# A minibinder on the surface of ribonuclease H

The binder covers a varied stretch of ribonuclease H from Methanomicrobiales. One part is a loop, flanked by helices, that exposes backbone groups among aromatic and basic side chains. The other is a largely nonpolar patch on the neighboring strands. A 79-residue minibinder spans both with two helices and their connecting loop. All structures and binding outcomes described here are computed, and none comes from an experiment.

Target sequence: MMMIYTDGASRGNPGPAACSYQIKDENGNRIADYVCFLGQTTNNVAEYTAIIKALTRAAEETKEAIHVYSDSQLVIRQITGVYRINKPHLKALYDEVMVLASRFSHCIWEYVPRTHPDIGYCDRLCNEELDRHR

Starting binder sequence: SIEMIKRILRRILPILQRIKKPLAKIVQKNQPDDGDGDDKKLSAAKKREKARKLRENLPPLAKIEKIIRMIEMILLFLQ

Modelled complex:
Amino acid sequence: MMMIYTDGASRGNPGPAACSYQIKDENGNRIADYVCFLGQTTNNVAEYTAIIKALTRAAEETKEAIHVYSDSQLVIRQITGVYRINKPHLKALYDEVMVLASRFSHCIWEYVPRTHPDIGYCDRLCNEELDRHR
Amino acid sequence: SIEMIKRILRRILPILQRIKKPLAKIVQKNQPDDGDGDDKKLSAAKKREKARKLRENLPPLAKIEKIIRMIEMILLFLQ
């Protein structure tokens, strides 16, 4: 099962933002990583954007089950239906996630703290990208 | 047997989803604002009540969610 680690970061809310992901196969081998500057946006938009970009890339690799990790409790809870989505722009991002997720046979969504090593890697990529755009 | 374990776990998943649903409704009604600002207009008493309901209902919901994830991972491993 392919493992997907995502992170979104902003300096201010809104502020300069970046997103990143890392994709690993079931043996822990890195298939891809990615970081992108997002300009001025919010942390929640950056977190959703990280997931959207990660799923887009993962769909090139597999149609099988995937496991998506994020350190955003709000976004994970919205994706899993635990929290409702009140902001229309977050609902639009959620709808994009659901379309992309439908390409896989199963999706496991999991919150993990930022201290998780693979989330920490994505967080470092985001911070380096944000530093490059100061 | 492996097939019996898979069959039992597939029967448990929808039961857990039905137990999760009423907890999720309470959590959703009391969830943090995702950016429309409505919580800023609530009285201190209402804010305390929302926090109390989250504190009481979010931990059992999270436990059920963890069990569901564990079962899903086991089923994927056994396929």

At the start, the binder's Val27, Gln28, Gln31 and Pro32 gather around target Tyr83, and its Asp34 reaches target Gln78 and Asn86. On the second helix, binder Arg69, Glu72, Met73 and Leu76 face the strands. Each variant makes edits to the incumbent, the best binder so far, and is compared with it. Edits carry forward only when a variant becomes the incumbent.

## The connecting loop

Variant 1 changes Asp34 to Pro and Leu61 to Arg, and is predicted to be very harmful. Asp34 hydrogen-bonds to target Gln78 and the backbone of target Asn86, while Leu61, on the second helix, grazes target Val82. The edited binder cannot be placed reliably, so its contacts are unknown. Proline lacks aspartate's hydrogen-bonding side chain and restricts the backbone, a plausible cause, though the arginine may contribute.

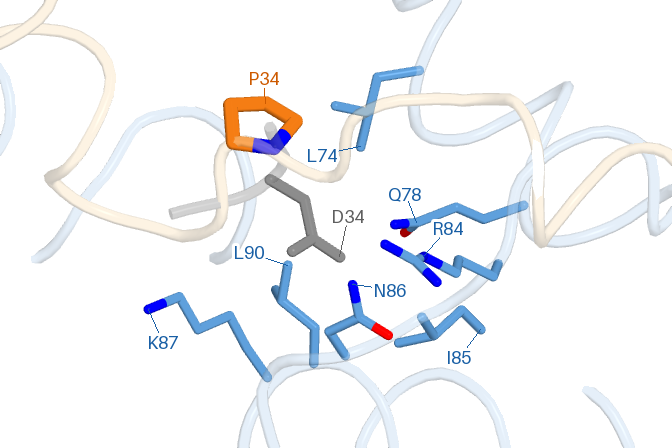
Asp34 to Pro, with the old side chain in gray, the new one in orange and target residues, including Gln78 and Asn86, in blue. The close-ups each come from a single predicted structure, whose polar contacts are dashed; the discussion ignores those that don't recur across predictions.

Variant 2, Lys29 to Ala with Gly35 to Asp, is computed to make little difference. Position 29 gives up a glancing contact with target Arg84, and Asp35 forms a salt bridge with target Lys87. Binder Ala24 and Asp36 gain contacts, while binder Gln28 loses packing against target Val82 and Tyr83. These changes may cancel, and exposed salt bridges often add little because water competes for both charges.

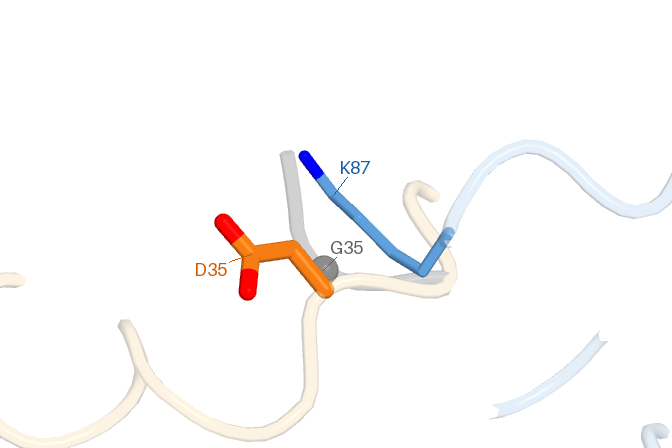
Gly35 to Asp beside target Lys87.

Variant 3 takes Gln31 to Asn and Arg69 to Gly, and the predicted effect is strongly negative. Gln31 lies against target Tyr83 and Arg84 and hydrogen-bonds to the latter's backbone, while Arg69 pairs with target Glu110. No dependable model of the new complex emerges. Asparagine may be too short to reach that backbone, and glycine may destabilize the second helix.

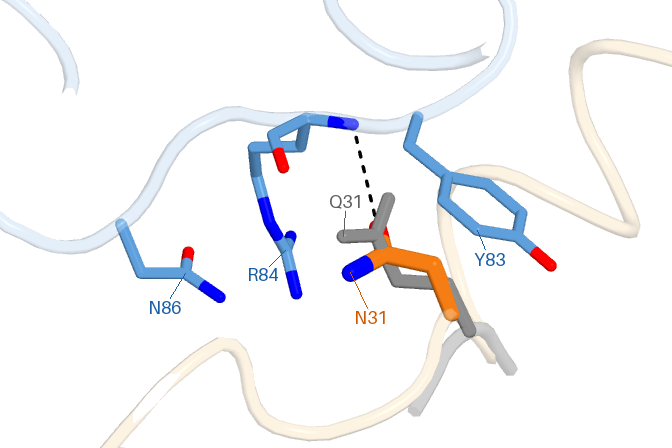
Gln31 to Asn near target Tyr83, Arg84 and Asn86.

## The helices and the strand patch

In variant 4, Arg69 to Ala and Met73 to Gln are together predicted to be harmless, but no improvement. Ala69 still touches target Glu110 but loses the salt bridge and the contact with target Ile108. Position 73 moves from target His67 to Met1, and the first helix gains contact with target Val82. The salt bridge thus seems dispensable in this setting.

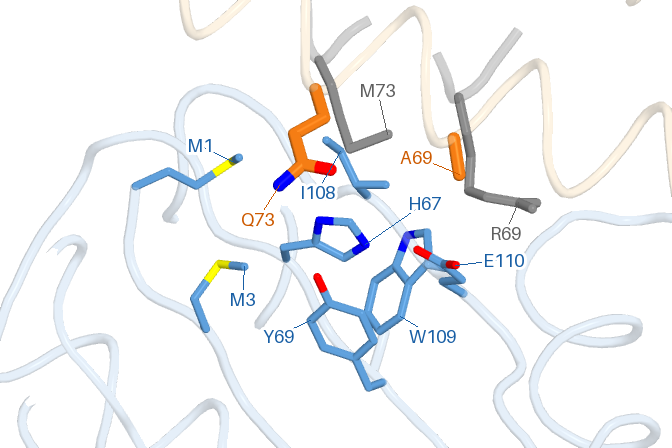
Arg69 to Ala and Met73 to Gln opposite target Met1, His67, Ile108 and Glu110.

Variant 5 changes Ala24 to Gln and Leu76 to Ile, and is predicted to strengthen binding. Where Ala24 only brushes target Val82, the longer glutamine hydrogen-bonds to the backbone of target Gly81. Ile76 keeps leucine's contacts with target Met1, Ala65 and Ile108 and adds His106, suggesting that its branched shape suits the patch. Either gain could outweigh the hydrogen bonds lost from binder Gln28 to target Val82 and from binder Glu72 to target His106. This variant becomes the incumbent.

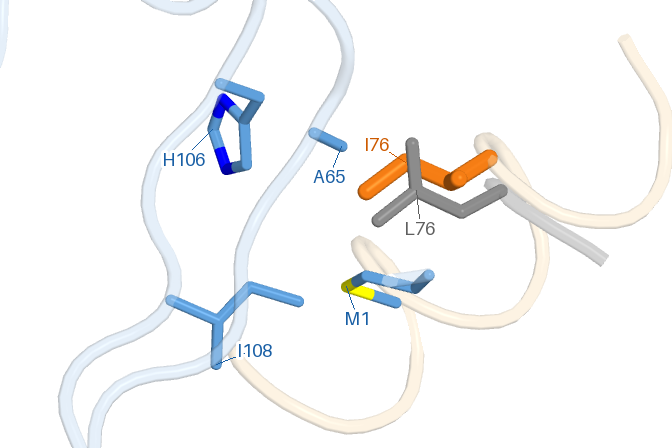
Leu76 to Ile among target Met1, Ala65, His106 and Ile108.

Variant 6 combines Gln31 to Phe with Ile76 to Met and is computed to be highly unfavorable. Its placement is too uncertain to read new contacts. Phenylalanine's side chain cannot hydrogen-bond to the backbone of target Arg84, and flexible methionine may fit the strand patch less snugly than isoleucine.

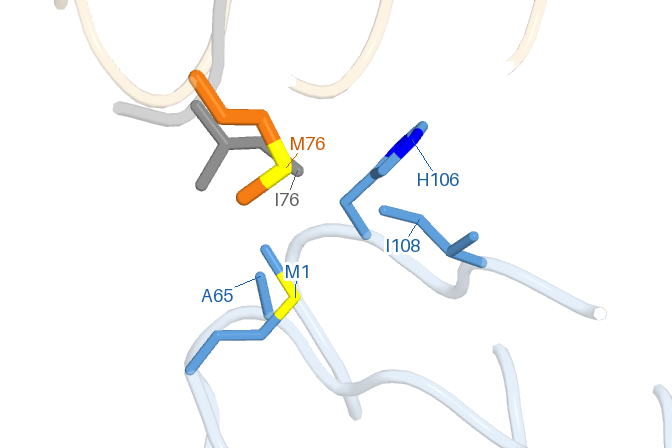
Ile76 to Met with target Met1, Ala65, His106 and Ile108.

For variant 7, Asp36 to Asn and Glu72 to Gln, the prediction is much weaker binding. Position 36 slips from resting against target Thr42 to skimming it and Asn13. Position 72 loses its faint contact with target His106 and Ile108. Both edits remove a negative charge, which may matter, but such small contact changes do not explain so large an effect.

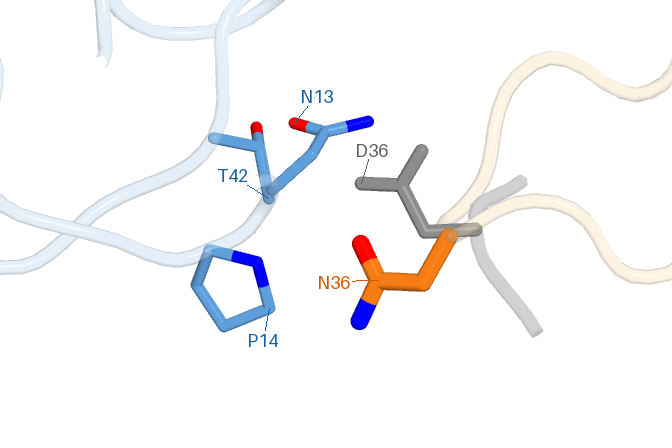
Asp36 to Asn near target Asn13, Pro14 and Thr42.

## Around target Gln78 and the adjoining loop

Variant 8, with Gln28 to Tyr and Asp34 to Leu, is predicted to be harmful. Tyr28 stays against target Tyr83 and Arg84 and bonds to Arg84 through its own backbone, but loses the hydrogen bond to target Gly81. Leu34 touches only target Leu74, giving up aspartate's bonds to target Gln78 and the backbone of Asn86 and Lys87. Nonpolar contact seems a poor substitute for these polar partnerships.

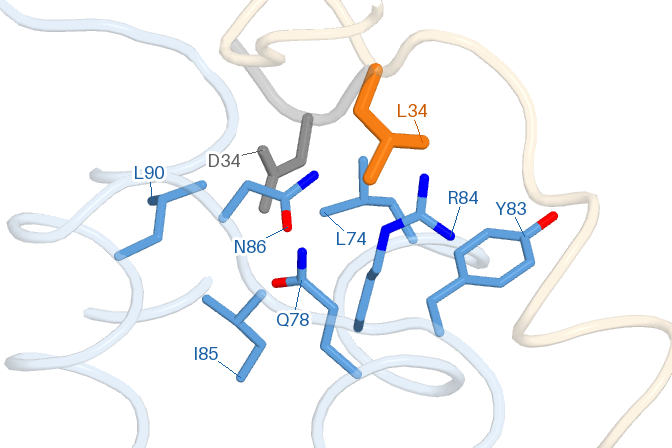
Asp34 to Leu near target Leu74, Gln78 and Asn86.

Variant 9 changes Asp36 to Leu and Ile76 to Leu, with a large negative predicted effect. Leu36 leaves target Thr42 and only grazes Asn13 and Pro14. Leu76 retains target Ala65 but loses Met1, His106 and Ile108. This fits a preference for isoleucine at 76, although putting a greasy side chain in the polar loop could be equally responsible.

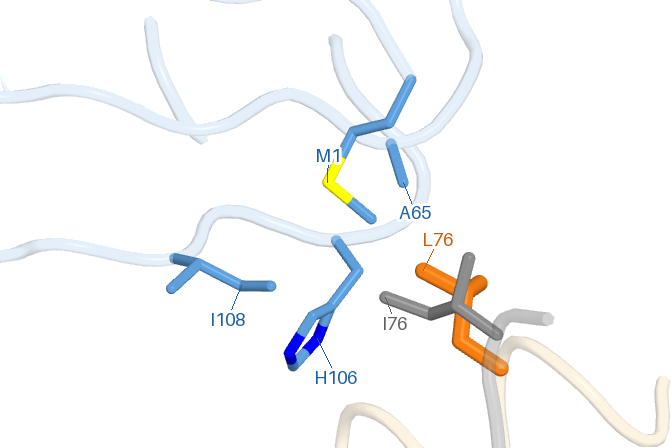
Ile76 to Leu facing target Met1, Ala65, His106 and Ile108.

Variant 10 combines Asn30 to Tyr with Asp34 to Glu and is predicted to be helpful. Position 30 makes no lasting target contact with either side chain. Glu34, longer by a methylene, keeps aspartate's interactions, reaches target Leu74 and hydrogen-bonds through its backbone to target Asn44. Nearby, binder Asp36 settles against target Lys87, and binder Asp38 forms a salt bridge with that lysine. The contacts suggest that glutamate seats the loop better, though an indirect role for Tyr30 remains possible. Both edits pass into the new incumbent.

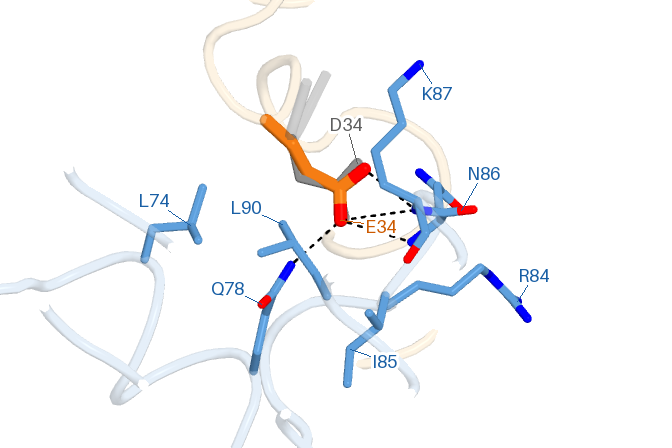
Asp34 to Glu among target Leu74, Gln78, Asn86, Lys87 and Leu90.

In variant 11, Gln24 to Ala and Leu61 to Val leave predicted binding about the same. Ala24 trades the hydrogen bond to target Gly81 for contact with target Val82, which position 61 touches with either side chain. Binder Lys20 and Gln28 gain hydrogen bonds to the backbone of target Thr80 and Val82, respectively, and may make up the loss.

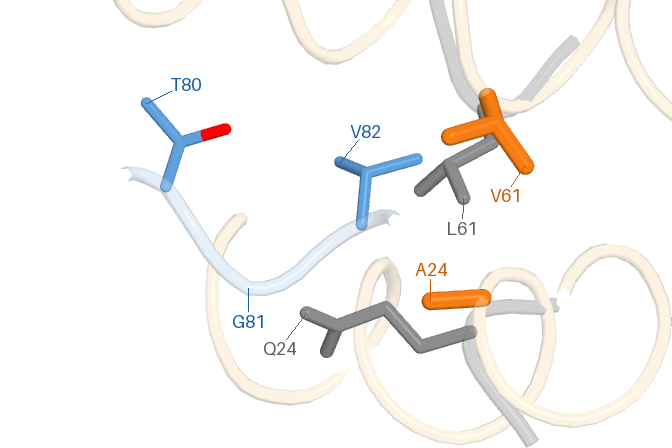
Gln24 to Ala and Leu61 to Val around target Thr80, Gly81 and Val82.

Variant 12 takes Gln31 to Phe and Glu34 to Asp, and is predicted to weaken binding greatly. Phe31 meets target Leu74 and Tyr83 but lacks the bond to the Arg84 backbone. Asp34 touches target Lys87 and Leu90 with none of glutamate's hydrogen bonds. Since aspartate bonds well here in earlier designs, the bulky ring may be displacing the loop.

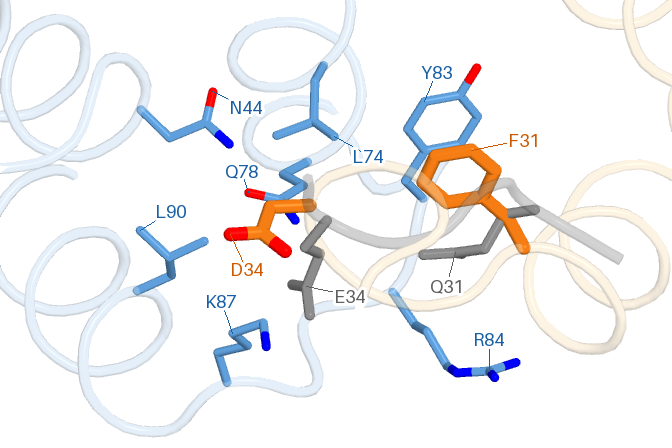
Gln31 to Phe and Glu34 to Asp with target Leu74, Gln78, Tyr83, Arg84 and Lys87.

## The edges of the interface

The predicted effect of variant 13, Asp33 to Glu with Pro60 to Glu, is neutral. Position 33 still only skims target Leu74, and position 60 has no persistent partner before or after, which probably explains the tolerance. Binder Asp36 and Asp38 lose their salt bridges to target Lys87, perhaps offset by new hydrogen bonds from Asp36 to target Thr42 and Asn44.

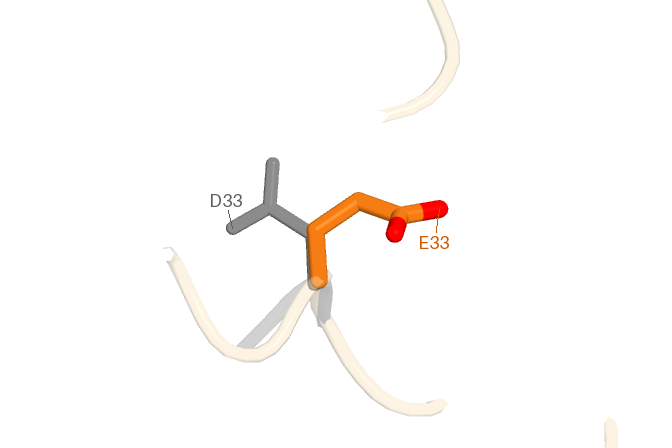
Asp33 to Glu, with no target residue near enough to be drawn.

Variant 14 changes Lys20 to Arg and Arg69 to Val, and is computed to be very unfavorable. Arg20 turns a slight contact with target Thr80 into a hydrogen bond to its backbone. Val69 keeps target Ile108 but loses Glu110. The missing salt bridge is an incomplete explanation, since variant 4 tolerates alanine here. Valine suits helices less well than alanine and may disturb this one, but Arg20 cannot be excluded.

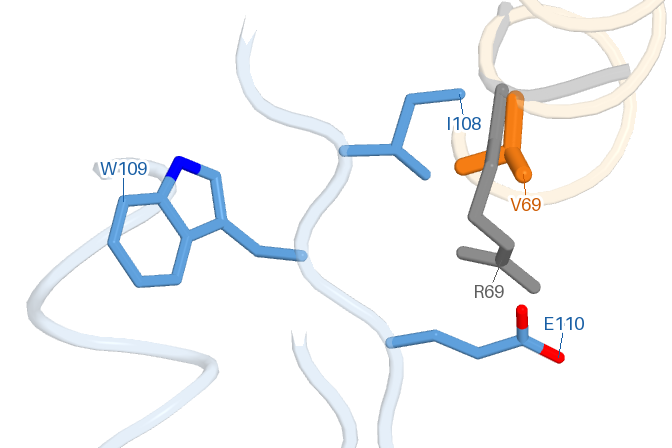
Arg69 to Val opposite target Ile108, Trp109 and Glu110.

## Along target Tyr83 to Lys87

Variant 15, Glu34 to Arg with Leu61 to Phe, is predicted to be severely harmful. Arg34 loses glutamate's hydrogen bonds and merely brushes target Asn44 and Leu74. Phe61 stays against target Val82, but the binder as a whole shifts. A long cation probably fits badly in a site that offers hydrogen-bond donors beside target Lys87, and the larger ring may add strain.

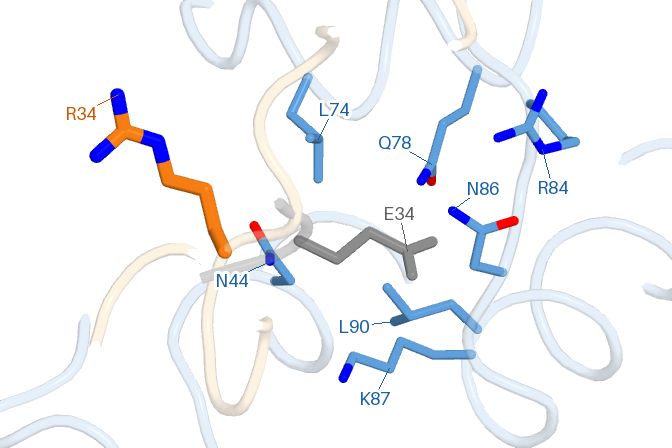
Glu34 to Arg near target Asn44, Leu74, Gln78 and Lys87.

With Gln31 to Phe and Asp38 to Trp, variant 16 is predicted to bind much more weakly. Phe31 rests against target Arg84 and Asn86, losing Tyr83 and the backbone hydrogen bond. Trp38 gives up the salt bridge to target Lys87 and finds no stable partner. Each edit removes a polar interaction, so their shares cannot be separated.

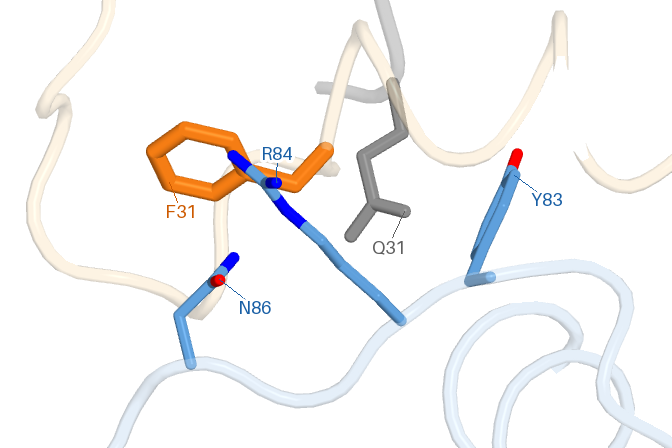
Gln31 to Phe beside target Tyr83, Arg84 and Asn86.

Variant 17 takes Gln28 to Val and Asp36 to Lys, and the predicted effect is negative. Val28 keeps contact with target Arg84 but loses Tyr83 and the hydrogen bond to Gly81. Lys36 leaves target Lys87 and just grazes target Asn13. Valine's short, nonpolar side chain and repulsion between the lysines are both plausible causes.

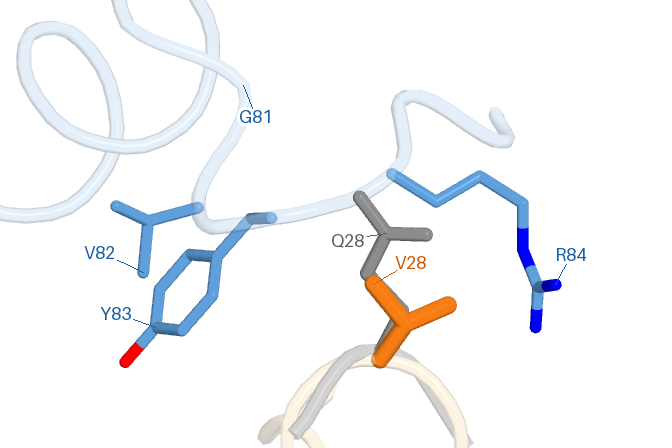
Gln28 to Val alongside target Gly81, Val82, Tyr83 and Arg84.

In variant 18, Gln31 to Phe and Asp36 to Glu are computed to be strongly unfavorable together. Phe31 retains only target Tyr83. Glu36 exchanges the salt bridge to target Lys87 for hydrogen bonds to target Thr42, Asn44 and His89. Every variant containing Phe31 fares far worse, whatever its companion edit, which suggests that glutamine's bond to the target backbone matters.

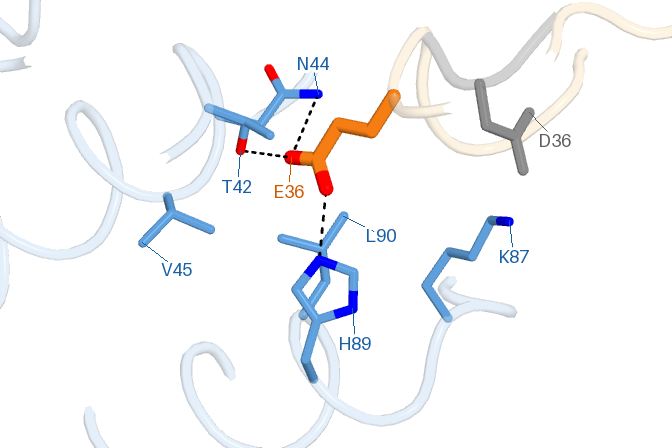
Asp36 to Glu among target Thr42, Asn44, Lys87 and His89.

Variant 19 changes Glu34 to Asp and Ile76 to Leu, and is predicted to weaken binding substantially. Asp34 keeps most of glutamate's contacts but loses the bond to target Asn44, while binder Asp36 parts from target Lys87. Binder Leu76 and Met73 both lose target Ile108. These conservative edits appear to loosen both regions of the interface at once.

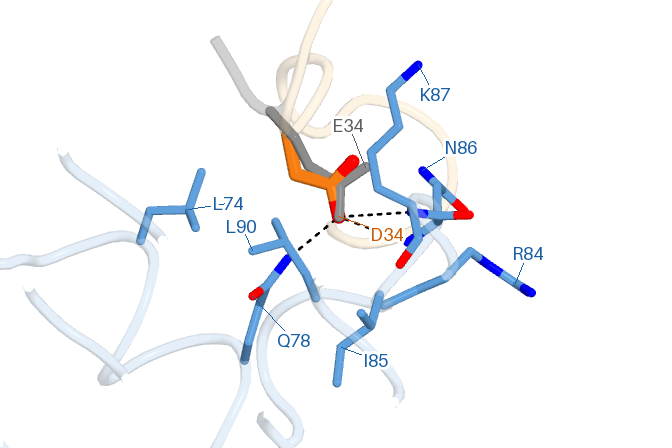
Glu34 to Asp with target Leu74, Gln78, Asn86 and Lys87.

## The whole interface

The best design is variant 10, which carries Ala24 to Gln, Asn30 to Tyr, Asp34 to Glu and Leu76 to Ile. It is predicted to bind far better than the starting design, and its interface is modelled with confidence.

Final binder sequence: SIEMIKRILRRILPILQRIKKPLQKIVQKYQPDEGDGDDKKLSAAKKREKARKLRENLPPLAKIEKIIRMIEMILIFLQ

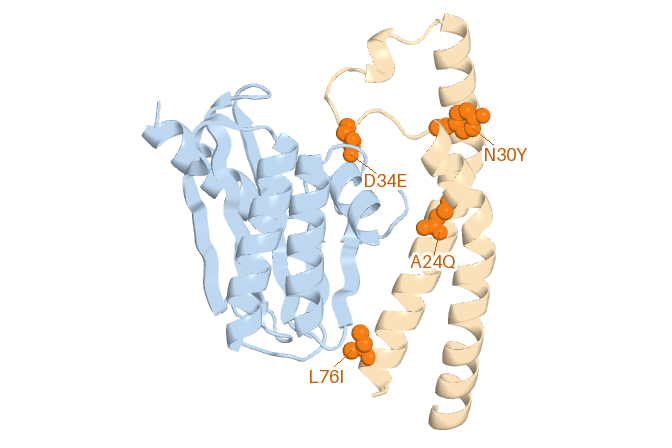
The final complex, with the target in pale blue, the binder in pale orange and side chains that differ from the start as orange spheres.

The predictions favor a binder that meets the target's exposed loop backbone with polar side chains of suitable length. Binder Gln28 reaches target Gly81, binder Gln31 reaches target Arg84, and binder Glu34 engages target Gln78, Asn86 and Lys87. Aspartates at binder positions 36 and 38 complement that lysine, although their salt bridges appear replaceable. On the strands, the predictions favor isoleucine at binder position 76, against target Met1, Ala65, His106 and Ile108. Binder positions 24, 29, 33, 35, 60 and 73 tolerate the alternatives tried, and 61 accepts valine.

Because the edits come in pairs, each single-position preference is an inference. With that caution, the predictions argue against a shorter or aromatic side chain at binder position 31, tyrosine or valine at 28, a nonpolar or positive residue at 34, loss of the negative charge at 36, glycine or valine at 69, and leucine or methionine in place of isoleucine at 76.